Biochemist: The target is a putative pre-16S rRNA nuclease from Actinomycetota: MRVTGVYVACDVGSVRIGVARSDRDGILAFPLDAIAAGPGAIAELGVLIAEYEAVGVIIGLPLNMDGTTGSAAQSAQAWAEQLAASVSVPIELLDERLTTVQAQRGLHDAGRTVRSSRAVIDSASAVVLLQSYLDKARKASSEHAQ

The starting binder is an antibody Fv: VH: QVQLQESGPGLVKPSETLSLTCTVSGFPLTNYANHWVRQAPGKGLEWLGVIKYDRSTSYNTPFTSRLTISVDTSKNQFSLKLSSVTAADTAVYYCARRSLNALAHWGQGTLVTVSS VL: EIVLTQSPDFQSVTPKEKVTITCRASQSVGLLLHWYQQKPDQSPKLLIKHASKLESGIPSRFSGSGSGTDFTLTINSLEAEDAATYYCQQNKELPLTFGQGTKLEIK

In silico complex, binder last:
């Protein structure tokens, strides 16, 4: 109930930005083609947000394992701020600390073809991020079901 | 740990230009949207305008002819100039930084009185 | 321009009571509605962002709900230090707008 509408998630890297979207009911996350990092990325994501009528964006926050902010987390935060200045939907940062291993394992388990896997591999962390967000939102809704 | 601090004259004569500076510490002001908000004594909050990471500006409609917001990245400061002030411009002026979608960081505010 | 109308304008309350403040938007703002607390002689402080997400360091007695045009801030068990003026604010579109404020006084 609390997650209705399409969400988009981003895993911000120095070369590529992994992208995922949810279904309208907030149950499953799906990969989209990664976006090249750089000057056009915000505009490209804006087009995707409009195309899917997304109601929110989740951006991974790659904190150091001790919870401190390193250069990767600073870059993701700055990118999120630029996106928030360009779009009219909620932007949230989500702590990534345990997601990268699961994303790699999930792609291997999915059994995807080698040719189609590059875009999906680049977006695997975004799918894990978004799926984690959707699962937490469903848990919170069921615990509030009174 | 972001901190914002307003500075400038507390008294401005009518018809002159009100000029304030906000100094940001803890993080560079680049890549962020920086706002000015004011509050007349006993009144609510009024958004004045924003300067974004790309230095583009947007101003609230009543102020489009009188307001200029600018940035100095070498000093990590952004500034407000409001021309042709009247007593109606007497207010506490706040600088604020947007964090994602909300104004999460505010300066302490500075009272500017417009009086002859 | 999106107008935000708060209710009530003013309320005098006793400690431990539950307080509800409403904010109505003239058109949909989705979840882009935020709540601020301003104590006397202080700057505004962000309490809740995105209608219902509690800001870090804010006591759990504060909560928010709503989407679209109708929003609610709730203080579950009022404390004396909650005497303040509360504002809602939208950033769905520019100009950013605030509600007119709700002043809470503690008896």
């Amino acid at each position: 109930m609390r997650v209705t509408g399409v969400y988009v998630a981003c895993d911000v890297g120095s070369v590529r930005i992994g992208v995922a979207r949810s279904d309208r009911d907030g149950i499953l996350a799906f990969p989209l083609d990664a976006i090249a990092a750089g000057p056009g990325a915000i505009a490209e994501l804006g087009v995707l947000i409009a195309e899917y009528e997304a109601v929110g964006v989740i951006i991974g926050l790659p904190l150091n394992m001790d919870g401190t902010t390193g250069s990767a987390a600073q870059s993701a935060q700055a990118w999120a701020e630029q996106l928030a200045a360009s779009v009219s939907v909620p932007i949230e940062l989500l702590d990534e600390r345990l997601t990268t291993v699961q994303a790699q394992r999930g792609l291997h388990d999915a059994g995807r073809t080698v040719r189609s896997s590059r875009a999906v591999i680049d977006s695997a962390s975004a799918v894990v991020l978004l799926q984690s967000y959707l699962d937490k939102a469903r848990k919170a809704s069921s615990e509030h079901a009174q | 740990q972001v901190q914002l601090q307003e500075s400038g004259p507390g008294l401005v004569k009518p018809s002159e230009t009100l000029s304030l500076t906000c100094t940001v510490s803890g993080f560079p002001l680049t890549n962020y949207a920086n706002h000015w908000v004011r509050q007349a004594p006993g009144k609510g909050l009024e958004w004045l305008g924003v300067i974004k990471y790309d230095r583009s500006t947007s101003y609230n409609t009543p102020f489009t002819s009188r307001l200029t917001i600018s940035v100095d990245t070498s000093k990590n400061q952004f500034s407000l100039k409001l021309s042709s002030v009247t007593a109606a411009d007497t207010a506490v002026y706040y600088c604020a930084r947007r964090s994602l979608n909300a104004l999460a960081h505010w300066g302490q505010g500075t009272l500017v009185t417009v009086s002859s | 321009e999106i107008v935000l109308t708060q209710s009530p304008d003013f309320q005098s309350v006793t400690p431990k009571e539950k307080v509800t403040i409403t904010c109505r938007a003239s058109q949909s703002v989705g979840l882009l509605l935020h709540w601020y607390q301003q104590k006397p002689d202080q700057s505004p402080k962000l309490l809740i962002k995105h209608a219902s997400k509690l800001e870090s360091g804010i006591p759990s007695r504060f909560s928010g709900s709503g989407s679209g045009t109708d929003f609610t801030l709730t203080i579950n068990s009022l404390e004396a230090e909650d005497a303040a003026t509360y504002y809602c604010q939208q950033n769905k579109e520019l100009p950013l707008t605030f509600g007119q404020g709700t002043k809470l006084e503690i008896k």

How does it sit on the target?

Structural biologist: The structures and binding effects here are all computed, not measured. Numbering is sequential along each chain, with HC and LC marking the binder's heavy and light chains.

HC L100 lies against target A80, I91 and L93, and its backbone hydrogen-bonds to target E81. HC N101 hydrogen-bonds to the backbone of target V89 and I91. HC N31, Y32, Y53 and R98 line a target helix, while the LC loops meet the target stretch from S88 to E92.

Biochemist: The first trial changes that backbone-binding asparagine in CDR-H3 and a CDR-L2 serine with no steady contact. With HC N101D and LC S52R, would binding get stronger?

Structural biologist: No, it is predicted to weaken sharply, with no reliable pose. Aspartate cannot donate hydrogen bonds to backbone carbonyls as an amide can, which may explain it, though the LC change could contribute.

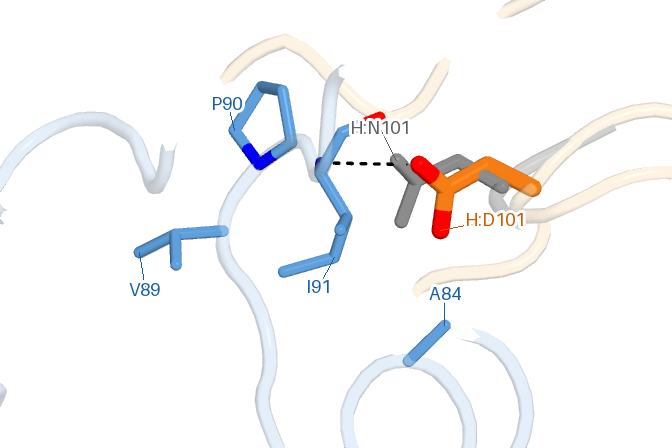
HC N101D is shown near target V89, P90 and I91, with the old side chain gray, the new one orange and target residues blue. The close-ups each come from a single predicted structure, whose polar contacts are dashed; the description keeps to bonds found in a majority of the models.

Biochemist: HC L100 occupies that nonpolar patch, and LC L32 in CDR-L1 touches target S88, V89 and P90. What do HC L100H and LC L32T do to affinity?

Structural biologist: They greatly lower predicted affinity, and no convincing pose emerges. Both leucines become more polar, so lost hydrophobic packing at either site is plausible.

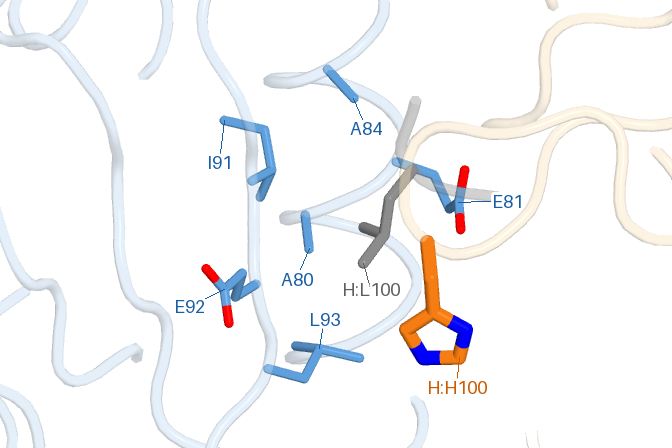
HC L100H is overlaid on the earlier pose beside target A80, I91 and L93.

Biochemist: HC S99H and L100A change that same HC leucine and its neighbour, which only grazes target E81. Is this variant going to bind worse?

Structural biologist: Yes, far worse in the prediction, with no dependable placement. Alanine is probably too short to fill the leucine's patch, although the histidine's effect cannot be separated.

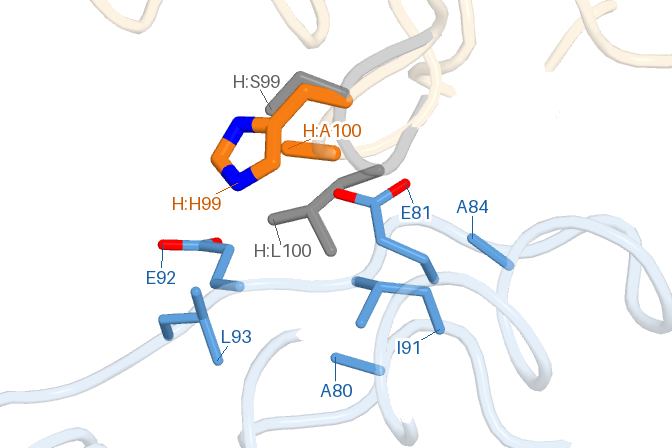
HC L100A and S99H are overlaid on the earlier pose near target E81, I91 and L93.

Biochemist: HC N31 in CDR-H1 touches target A78, and HC N101 holds the target backbone. True or false: with HC N31K and N101I, the binder no longer binds as well as the parent sequence.

Structural biologist: True, it is expected to bind much less well, and its contacts are unresolved. Isoleucine's side chain cannot hydrogen-bond, so I suspect the missing amide at HC 101, without excluding the lysine.

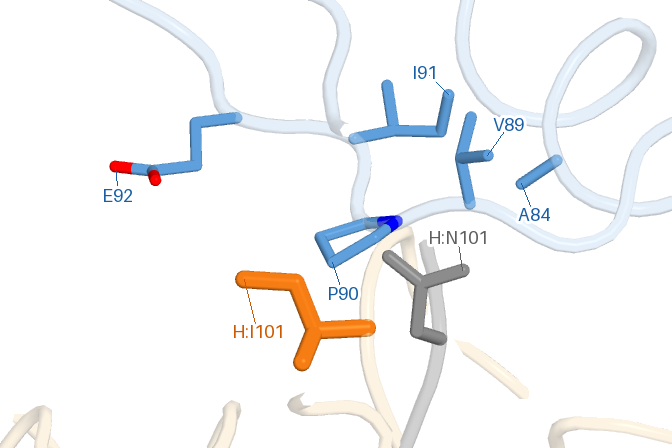
HC N101I is overlaid on the earlier pose beside target V89, P90 and I91.

Biochemist: HC N34 in CDR-H1 has no steady contact, while HC N101 touches target P90 besides making its hydrogen bonds. What's the binding outcome of HC N34L with N101Q?

Structural biologist: A predicted improvement, so both enter the parent sequence. Glutamine keeps the bonds to target V89 and I91 and the P90 contact, and adds packing against I91. The longer amide may fit better. HC L34 stays off the target, but could help within the antibody.

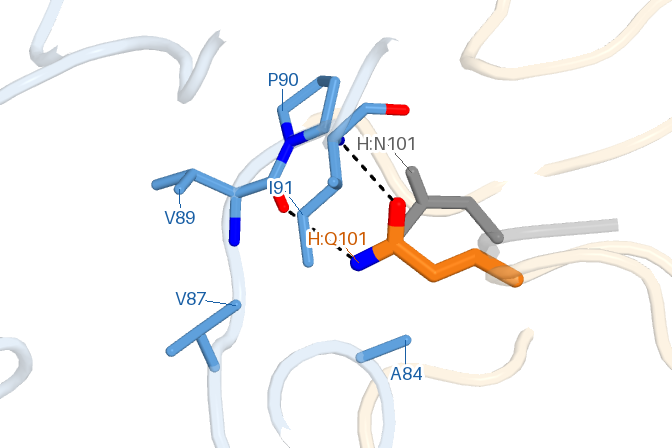
HC N101Q is shown with target A84, V89, P90 and I91.

Biochemist: HC L29 in CDR-H1 makes no lasting contact, and HC R98 in CDR-H3 now only brushes target E81 and A85. If we swap in HC L29I and R98Q, does the binder hold on any differently?

Structural biologist: Yes, it is modelled to hold on better, and both changes carry forward. HC I29 remains off the target and HC Q98 just grazes target E81, so the contacts don't explain the gain.

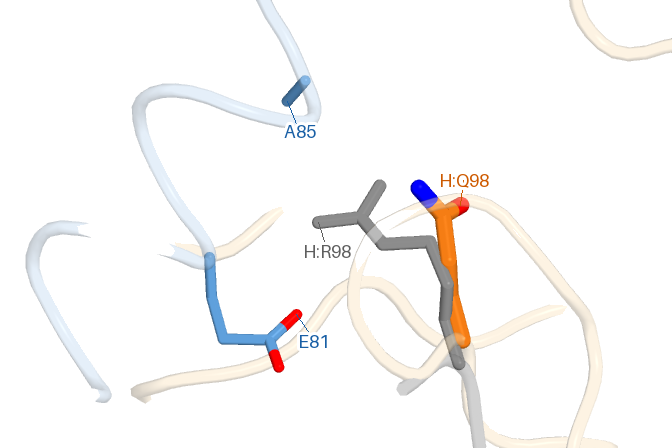
HC R98Q is shown beside target E81 and A85.

Biochemist: HC Q98R restores arginine at that glancing position, and HC L100R replaces the leucine now touching target A80, A84, I91 and L93. With both, would binding get stronger?

Structural biologist: No, computed binding weakens drastically, leaving no trustworthy pose. Burying a charge in that nonpolar patch is probably costly, and the reversion may add to the loss.

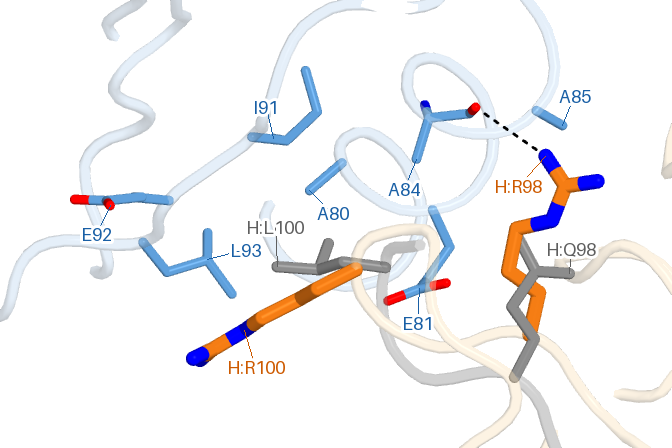
HC L100R and Q98R are shown near target A80, E81, I91 and L93.

Biochemist: HC N31 rests on target A78, and LC K53 in CDR-L2 forms a salt bridge with target E92. What do HC N31Q and LC K53T do to affinity?

Structural biologist: Nothing meaningful; predicted affinity holds steady, and the parent sequence stays. HC Q31 still touches target A78. The salt bridge goes, while LC L32 gains packing on target V89 and LC K92 a backbone hydrogen bond to target S88. The bridge may be worth little, or those gains may offset it.

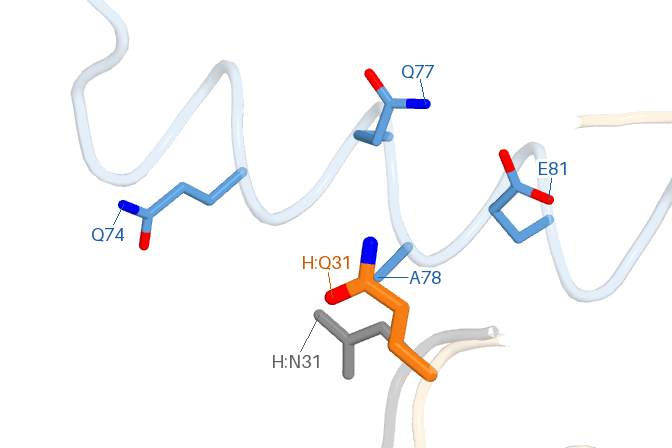
HC N31Q is shown with target Q77, A78 and E81.

Biochemist: HC Y32 in CDR-H1 lies against target E81. HC Q101 binds the target backbone and touches target A84, P90 and I91. True or false: with HC Y32R and Q101V, binding falls below the parent sequence's.

Structural biologist: True, it is predicted to fall far below, with no credible pose. Valine lacks the amide, as aspartate and isoleucine do, though losing the tyrosine could also matter.

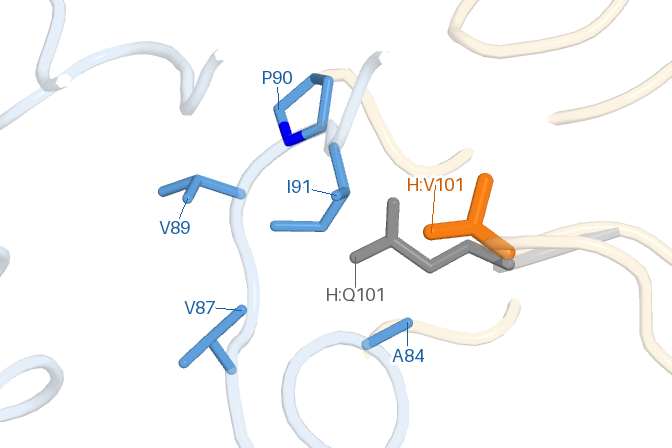
HC Q101V is overlaid on the earlier pose near target V89, P90 and I91.

Biochemist: HC S99 skims target E81, and HC L100 fills the patch between the target's helix and strand. What's the binding outcome of HC S99T with L100Y?

Structural biologist: A predicted reduction. HC T99 still skims target E81. HC Y100 touches target A80, E81 and L93 but loses A84 and I91. HC Q101 also stops packing against target P90 and I91. New hydrogen bonds to target V87 and S88 apparently don't compensate. The bulky ring may shift the loop.

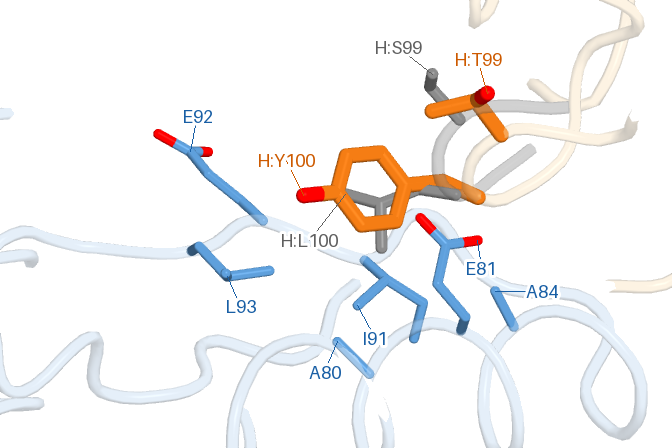
HC L100Y and S99T are shown with target A80, E81, I91 and L93.

Biochemist: HC Q101N shortens the amide that reaches target A84, P90 and I91, and LC K53F removes the charged partner of target E92. Does this variant hold on any differently?

Structural biologist: Yes, its modelled hold weakens. HC N101 keeps its bonds to the target backbone but loses packing on target A84 and I91, and LC F53 merely rests against target E92. Since losing that salt bridge is tolerated with threonine, the shorter amide is a likely cause, though phenylalanine may have its own cost.

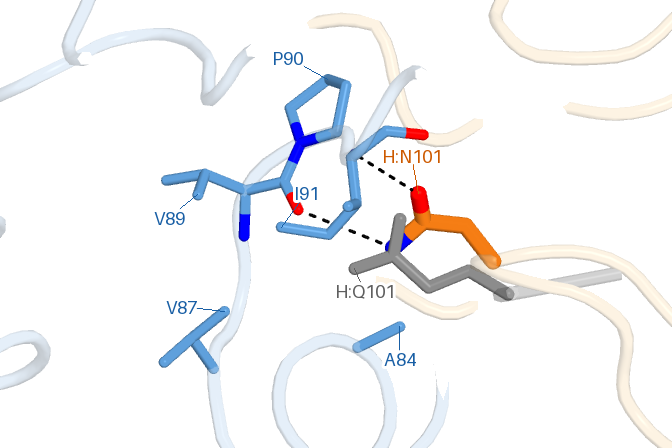
HC Q101N is shown beside target A84, V89, P90 and I91.

Biochemist: HC K52 in CDR-H2 hardly reaches target A85, and HC S99 hardly reaches target E81. With HC K52L and S99D, would binding get stronger?

Structural biologist: No, it is expected to stay about the same, so neither is kept. HC L52 has no steady contact, HC D99 only brushes target E81, and HC Q101 loses its contact with target A84. Both changed side chains may be too peripheral to matter much.

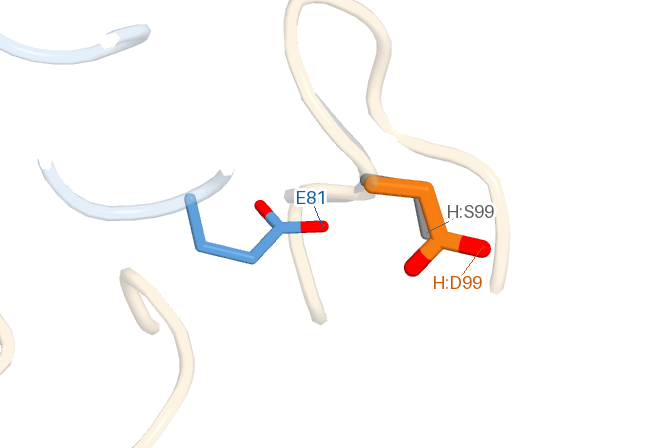
HC S99D is shown next to target E81.

Biochemist: HC L100 sits in its nonpolar patch, and LC L31 in CDR-L1 touches target P90. What do HC L100F and LC L31F do to affinity?

Structural biologist: They lower predicted affinity steeply. HC F100 keeps the leucine's contacts, LC F31 touches target V3 instead of P90, and some contacts appear elsewhere. Yet HC Q101 again loses packing on target P90 and I91. A ring at HC 100 may displace its neighbour, but the contacts don't fully explain so large a drop.

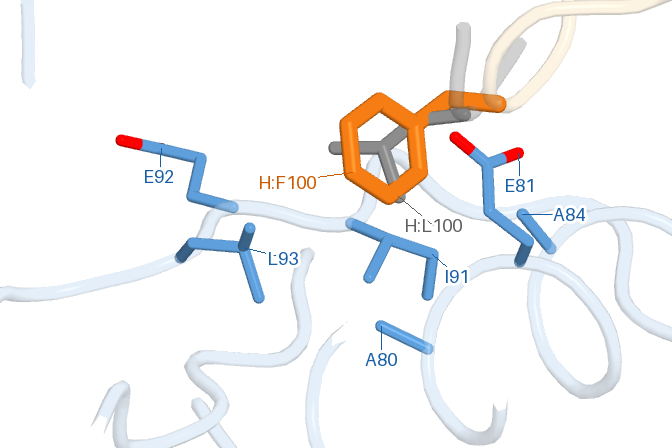
HC L100F is shown with target A80, A84, I91 and L93.

Biochemist: LC E93K and L96W change CDR-L3 residues with no steady target contact. Is this variant going to bind worse?

Structural biologist: No, it is predicted to bind better, and both join the parent sequence. Neither new residue steadily touches the target. However, HC K52 now packs against target A85 and LC L32 against target V89, while LC K92 trades packing for a backbone hydrogen bond to target S88. The effect looks indirect, perhaps through repositioned loops.

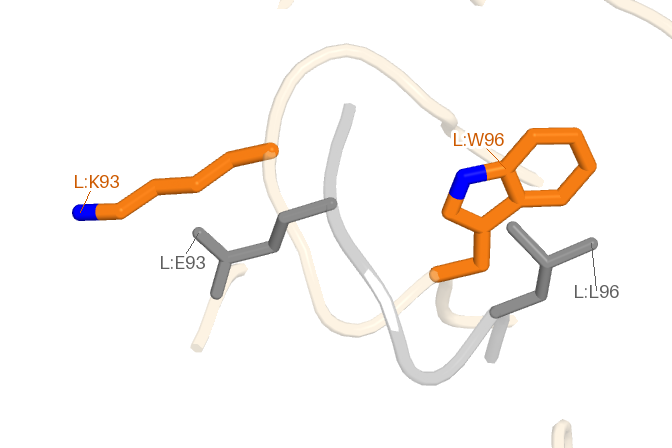
LC E93K and L96W are shown, with no target residue close enough to draw.

Biochemist: HC Y32 leans on target E81, and HC A33 just brushes target A85. If we swap in HC Y32G and A33R, does the binder hold on any differently?

Structural biologist: Yes, its predicted hold is far weaker. HC R33 forms a salt bridge with target E81, hydrogen-bonds to its backbone and packs against target A85. But HC G32 has no steady contact, and HC N31, HC K52 and LC L32 lose packing on target A78, A85 and V89, respectively. Glycine may loosen the loop, or arginine may crowd the interface.

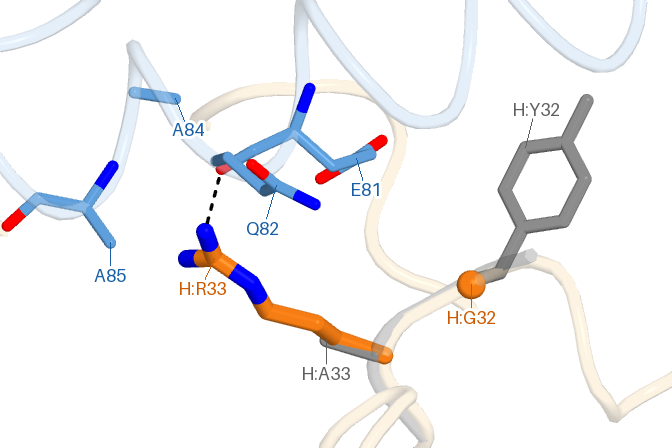
HC A33R and Y32G are shown near target E81 and A85, with the old binder overlaid on the new pose.

Biochemist: Which design comes out best overall?

Structural biologist: The one carrying HC L29I, N34L, R98Q and N101Q with LC E93K and L96W: VH: QVQLQESGPGLVKPSETLSLTCTVSGFPITNYALHWVRQAPGKGLEWLGVIKYDRSTSYNTPFTSRLTISVDTSKNQFSLKLSSVTAADTAVYYCARQSLQALAHWGQGTLVTVSS VL: EIVLTQSPDFQSVTPKEKVTITCRASQSVGLLLHWYQQKPDQSPKLLIKHASKLESGIPSRFSGSGSGTDFTLTINSLEAEDAATYYCQQNKKLPWTFGQGTKLEIK

It is predicted to bind far better than the start, with moderate confidence in its interface.

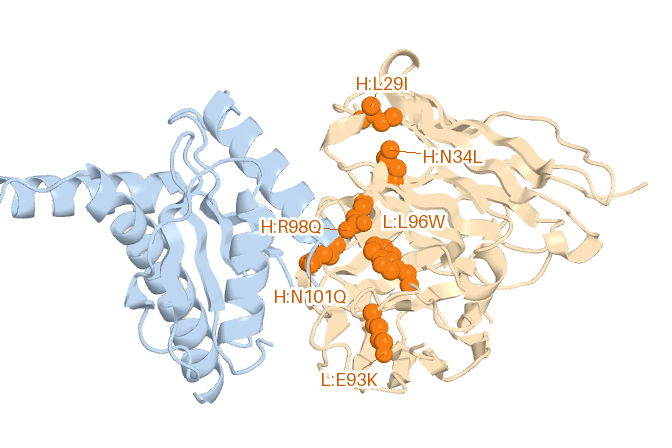
The final complex shows the target in pale blue and the binder in pale orange, with side chains that differ from the start as orange spheres.

Biochemist: So what does this target want from a binder?

Structural biologist: The predictions favor leucine at HC 100, against target A80, A84, I91 and L93, and an amide at HC 101, preferably glutamine, bonding to the backbone of target V89 and I91. Around them, they favor keeping aromatic HC Y32 on the helix and nonpolar LC L32 on the target's S88 to P90 loop. Changes outside direct contact can help, while the salt bridge to target E92 appears dispensable.

Since the changes come in pairs, individual roles remain inferences. Still, the predictions argue against small, charged or aromatic residues at HC 100, removing the amide at HC 101, and trading established packing for a new salt bridge.